# A minibinder against an SmtB repressor homolog

Target, a homolog of the transcriptional repressor SmtB from Mycoplasmatota: MNEKLSNIKESMINKELKDRVSNLFKVISDPTRISILFALKGEDLTVTELTIILDMTQSAVSHQLRVLRDANLVINKKIGKEVIYRLADEHVHMIFNQAIEHVIE

Starting design, an 88-residue minibinder: GRAALEERRDNLTRAVEITEKQIEWGQEGLDTLAAMTIKAIRDGESREAVMALVNRYIFTAKRRARHLKRLPQLRRMLAAVKGMLGEQ

Predicted starting complex, target first:
């Protein structure tokens, strides 16, 4: 076994991190959740605004937002009868933007 | 009618509060991006990686500026509706 292969093997991703990264990509891979994340990368938006942008019911949007929040991809704040959402942090934006840039070249 | 004005007052109140939150979150984003940029430079990350963070910082600053400009407009509209309702 040469030194190059041995170094690579010793630096491989551990199981816990692999599972977390795998789950992140599974949550992101849904076309509806991609649409939500794309909207939120440009502006912090209320649930009502997301229903208008996505042409979806409030219950459908709220369900998808709960999945995203549980995966730590978005956070929210309740303000009166509205709930405003944003991407959880700038790392989430950078990951998503890089995926888009890669696809369009 | 009074009911329509009260609805407008309530909608404007929420819009003001939402805009204030967007400004607050915008500042949090700027602080985070500054820290990420410093770390990227210290870690010797590529010029492209650093520039992506800088570009996001500029975008975030422009977005926050838009909300800062919008807020006094919303506050004036809210004050006008409150005046029509006899409120302070």
């Amino acid at each position: 076994m040469n030194e190059k292969l041995s170094n690579i093997k010793e630096s491989m991703i551990n199981k816990e991190l692999k599972d977390r990264v795998s789950n992140l990509f599974k949550v992101i891979s849904d076309p509806t959740r991609i649409s939500i994340l794309f909207a939120l990368k440009g502006e912090d938006l209320t649930v009502t605004e997301l229903t208008i942008i996505l042409d979806m019911t409030q219950s459908a949007v709220s369900h998808q937002l709960r999945v995203l929040r549980d995966a730590n991809l978005v956070i929210n704040k309740k303000i009166g009868k509205e709930v405003i959402y944003r991407l959880a942090d700038e790392h989430v934006h950078m990951i998503f933007n890089q995926a888009i840039e890669h696809v369009i070249e | 009618g009074r009911a329509a004005l009260e609805e407008r007052r309530d909608n404007l109140t929420r819009a003001v509060e939402i805009t204030e939150k967007q400004i607050e979150w915008g500042q949090e984003g700027l602080d985070t991006l500054a820290a990420m940029t410093i770390k990227a430079i210290r870690d010797g990350e590529s010029r492209e990686a650093v520039m992506a963070l800088v570009n996001r910082y500029i975008f975030t600053a422009k977005r926050r500026a838009r909300h800062l400009k919008r807020l006094p407009q919303l506050r004036r509209m809210l004050a006008a509706v409150k005046g029509m309702l006899g409120e302070q």

The site on the target comprised an acidic loop around E43 and D44, a strand surface carrying K77, I79, I84 and R86, and a helix bearing E90, H91, H93 and M94. The binder's first helix crossed the strands and reached target E90, while its second ran from the target's helix to the acidic loop. All structures and outcomes described here were computed, and none came from an assay.

Each trial edited the current lead, initially the starting design, and was compared with it.

## Along the binder's first helix

For the binder carrying R14E + L33Y, the predicted association with the target was strongly disfavored. Binder R14 had only grazed target I79, K81 and E82, while binder L33 had rested against target E90. The variant could not be placed reliably on the target. A tyrosine may have been too bulky beside E90, but the trial did not separate the two edits.

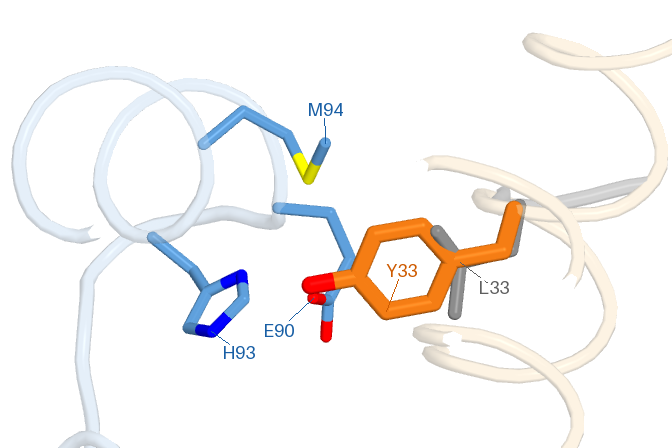
L33Y laid onto the earlier design's pose, with the old side chain in gray, the new one in orange, and target E90, H93 and M94 in blue. Only one of the repeated predictions is pictured each time, with dashes for its possible hydrogen bonds; some don't hold up in repeat predictions, and the text doesn't count them.

With Q22D, predicted binding deteriorated sharply. Binder Q22 had hydrogen-bonded to target E43 and the backbone of D44, and had leaned on I84. No dependable bound structure emerged for the variant. Aspartate is shorter than glutamine, lacks its hydrogen-bond donor and carries a negative charge, all of which probably suited the acidic loop poorly.

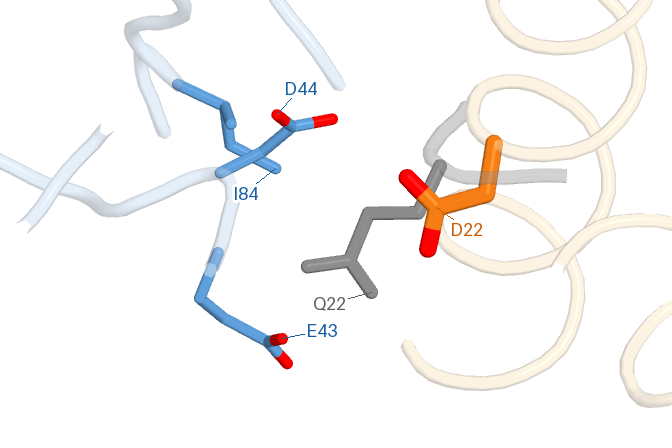
Q22D with target E43, D44 and I84.

In terms of modelled binding, E17M + Q22Y made the binder far inferior to the current lead. Binder E17 had lain against target I79, and the new contacts of both residues were uncertain. A rigid aromatic ring at position 22 may have been unable to reproduce the glutamine's hydrogen bonds, although the methionine could also have contributed.

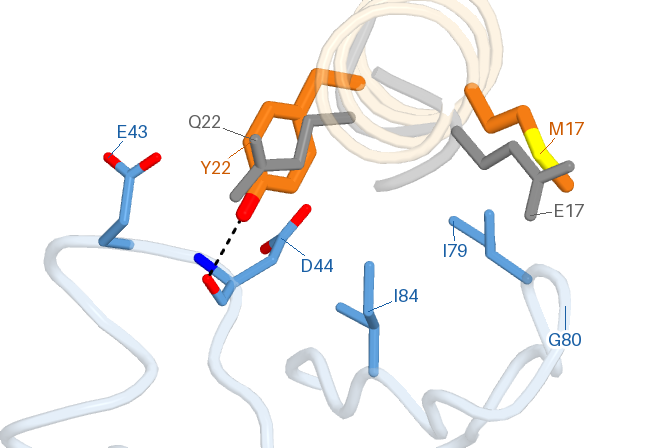
E17M + Q22Y with target E43, D44, I79, G80 and I84.

## Nonpolar side chains on both helices

When F59W was applied, predicted binding went down. Binder F59 had covered target G42, where the absence of a side chain lets a flat ring approach the backbone. Tryptophan is also flat, but its larger ring may have fitted less well, an inference with no trustworthy pose to support it.

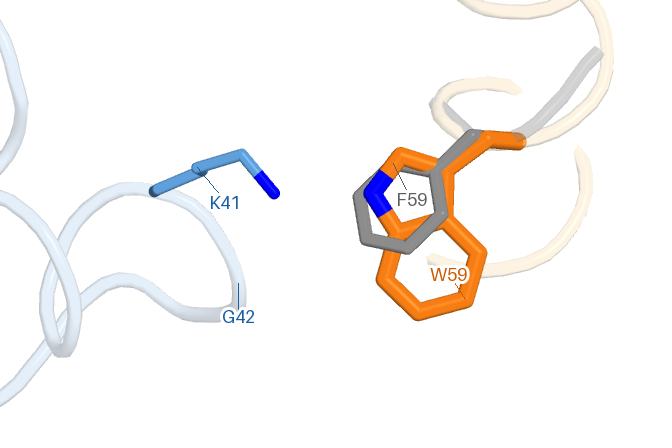
F59W beside target K41 and G42.

After I18N, the computed affinity was much lower. Binder I18 had made a hydrophobic contact with target I79, and the variant's position on the target was unresolved. An amide is costly to remove from water unless it finds hydrogen-bond partners, which an isoleucine side chain cannot supply, so asparagine was plausibly a poor match.

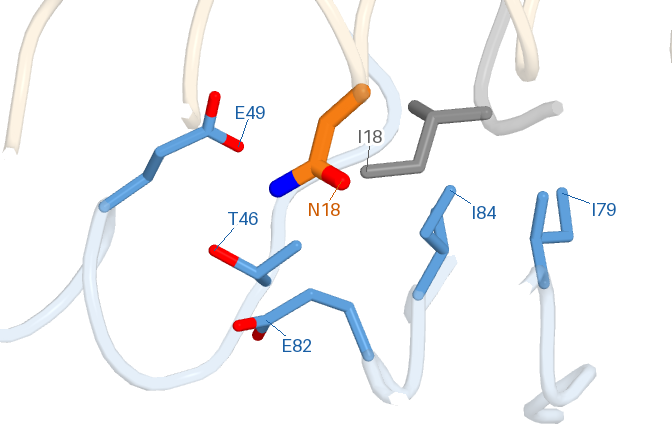
I18N with target T46, E49, I79, E82 and I84.

The variant L53W showed a loss in predicted affinity. Binder L53 had nestled against target M94, a pairing of nonpolar side chains. The much larger indole may have crowded the target's helix, though the modelled complex was too uncertain to show this.

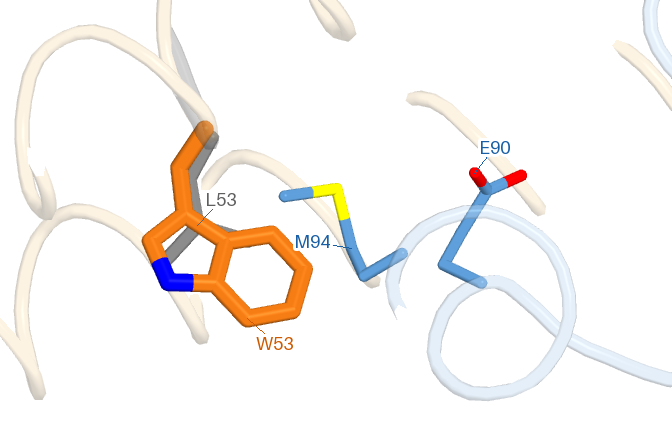
L53W beside target E90 and M94.

For the binder carrying F59Q, the modelled association was heavily disfavored. The edit replaced the ring over target G42 with a flexible polar chain, and no convincing pose resulted. Since tryptophan had cost less, the position seemed to prefer an aromatic surface, ideally of phenylalanine's size.

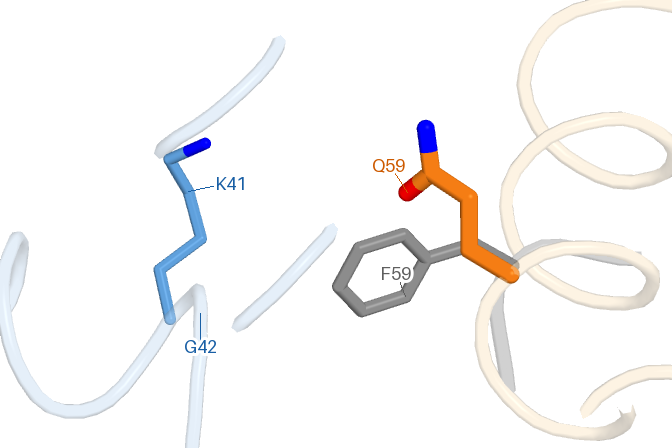
F59Q beside target K41 and G42.

With W25S, predicted binding deteriorated greatly. Binder W25 had sat at the center of the interface, touching target D44 and spreading over the strand residues I75, N76, K77, I84, Y85 and R86. The variant had no well-defined binding mode, presumably because serine could cover little of that surface. The starting design remained the current lead.

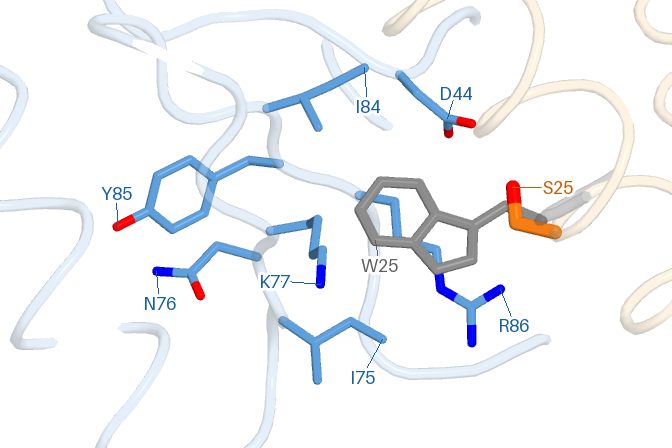
W25S laid onto the earlier design's pose, with target D44, I75, N76, K77, I84, Y85 and R86.

## The target's strands and acidic loop

In terms of predicted binding, K21T made the binder far superior to the current lead. Binder K21 had lain across target K77 and I79, whereas threonine only brushed those residues and I84. Added contact therefore did not explain the gain. More likely, the edit removed a positive charge from beside target K77, or withdrew a long side chain that had hindered its neighbors from settling. K21T was carried forward.

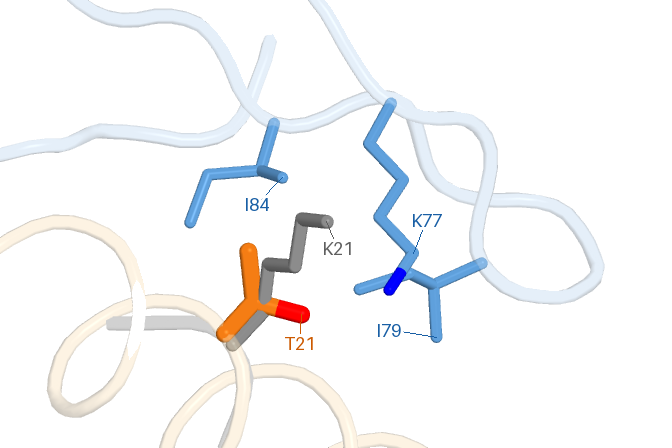
K21T with target K77, I79 and I84.

When I18L was applied to this new lead, computed binding fell steeply. Leucine still touched target I79, but binder Q22 lost its hydrogen bonds to the acidic loop and its contact with target I84. Target K77 gained a hydrogen bond from binder T21 and a salt bridge with binder E24, which evidently did not compensate. Leucine branches one carbon farther from the backbone than isoleucine, and that difference may have shifted the helix. Taken with I18N, the trial suggested that shape mattered here as well as hydrophobicity.

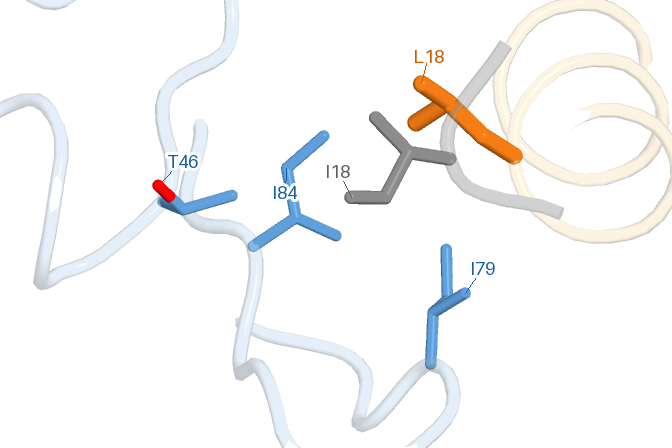
I18L with target T46, I79 and I84.

After Q22R, the predicted affinity was higher. Arginine kept the hydrogen bond to the backbone of target D44, lay along E43 and D44 instead of I84, and formed salt bridges with target E43 and E49. A long, positively charged hydrogen-bond donor appeared to complement this acidic patch, consistent with the poor result for aspartate. The current lead now carried K21T + Q22R.

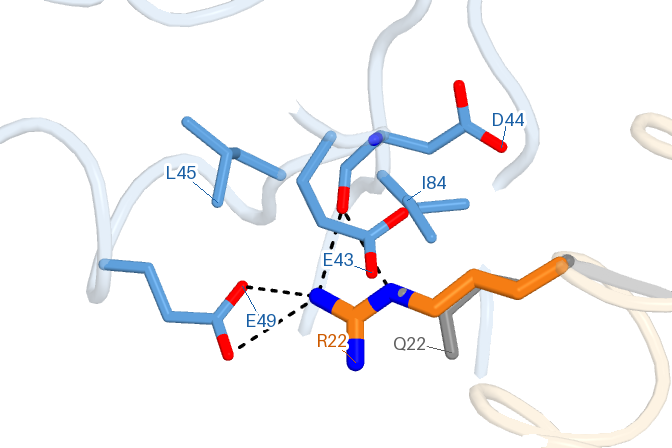
Q22R with target E43, D44, L45, E49 and I84.

## The target's E90 helix and the edges of the site

The variant R14N + R56E showed essentially no change in predicted affinity. Binder R14 had pressed against the like-charged target K81, while asparagine merely skimmed target I79 and G80. On the second helix, binder R56 had formed a salt bridge with target E90, touched H93 and hydrogen-bonded to the backbone of K41. Glutamate put a negative charge near target E90, but hydrogen-bonded to H93 and N97 and touched M94. Gains and losses may have cancelled, within position 56 or between the two edits. Neither was kept.

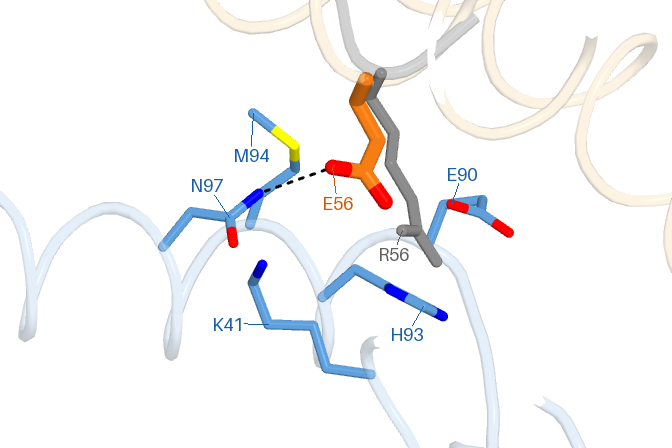
R56E with target K41, E90, H93, M94 and N97.

For the binder carrying L33I + H67Y, the predicted association was disfavored relative to the current lead. Isoleucine preserved the contact with target E90, and tyrosine, on the second helix, kept a hydrogen bond to target E43 while also lying against it. Elsewhere, binder R22 traded its packing against target E43 for I84, binder M36 left target H91, and binder R56 lost its hydrogen bond to the backbone of target K41. These indirect changes may have caused the loss, which could not be assigned to either edit.

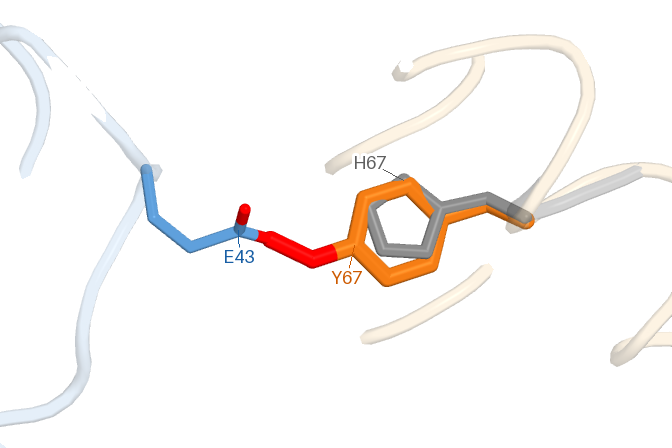
H67Y beside target E43.

With G29I + R56D, modelled binding deteriorated. Binder G29, on the first helix, had scarcely reached target E90, and isoleucine made only glancing contact with target R86 and E90. Aspartate gave up the arginine's interactions and hardly reached target H93 and N97, perhaps being too short for the hydrogen bonds that glutamate had made. Binder T32 also lost contact with target E90, and binder M36 moved from target H91 to M94. Either edit could have been responsible.

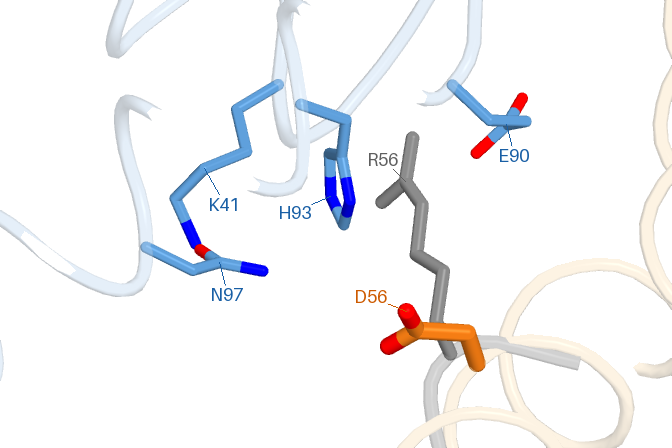
R56D with target K41, E90, H93 and N97.

In terms of expected binding, T21F + M36T left the binder far inferior to the current lead. Phenylalanine pressed on target K77, I79 and I84, while threonine at position 36 lost the methionine's hold on target E90 and H91. Binder W25 and E28 gained contacts with the strands, but packing was lost between binder R14, I18 and R22 and target K81, I79 and D44, respectively. Renewed bulk at position 21 may have displaced its neighbors, in keeping with K21T, although shortening residue 36 was also a plausible cause.

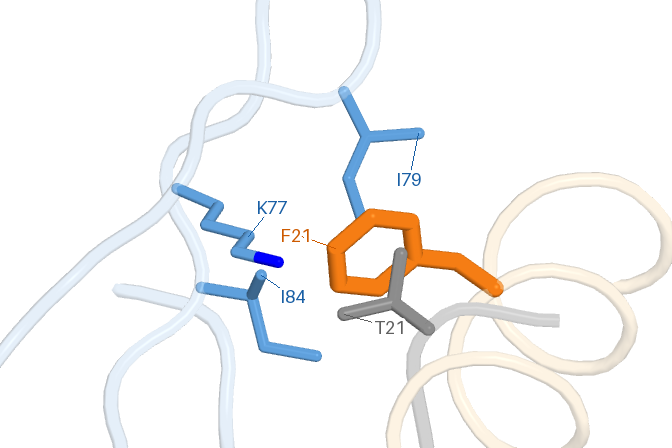
T21F with target K77, I79 and I84.

When R14T + T32E was applied, predicted binding went up. Threonine at position 14 rested on target E82 and ended the close approach of binder R14 to target K81. Binder T32 had simply touched target E90, whereas glutamate lay against D89 and E90 and hydrogen-bonded to the backbone of E90, despite the like charge of D89. Relief of repulsion at one position, added contact at the other, or both could have accounted for the gain. Both edits were kept.

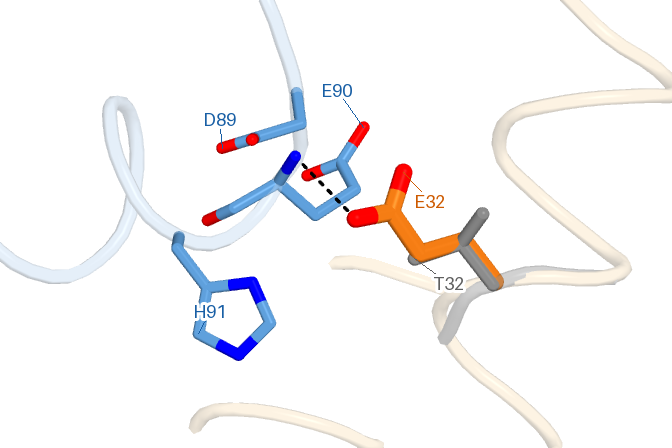
T32E with target D89, E90 and H91.

## The interface as a whole

The best design overall carried R14T + K21T + Q22R + T32E. It was predicted to bind far better than the start, and its interface was modelled with confidence.

Final design: GRAALEERRDNLTTAVEITETRIEWGQEGLDELAAMTIKAIRDGESREAVMALVNRYIFTAKRRARHLKRLPQLRRMLAAVKGMLGEQ

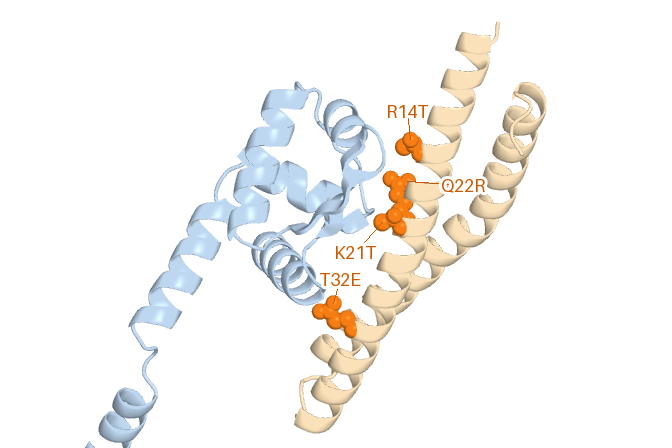
The final complex, with the target in pale blue, the binder in pale orange and the side chains that differ from the start as orange spheres.

The predictions favored a binder that covered the target's strands with a broad aromatic side chain, W25, and met target I79 with isoleucine at position 18. Between them, position 21 did best with a small, uncharged threonine. The acidic patch of target E43, D44 and E49 favored arginine at binder position 22, with binder R63 and H67 also engaging E43. On the second helix, phenylalanine at 59 suited target G42, and leucine at 53 suited target M94.

Around target E90, the favored design used binder E32, L33, M36 and R56, and at the opposite edge it placed the neutral T14 against target E82. These preferences were less certain, since each position was changed only in a paired edit.

The predictions argued against an acid at binder position 22, a small residue at 25, polar replacements at 18 and 59, and tryptophan at 53 or 59. Paired edits also cast doubt on aromatic rings at 21, 22 and 33. Even leucine at 18 was disfavored, suggesting that a side chain had to fit its own partner while leaving its neighbors' contacts intact.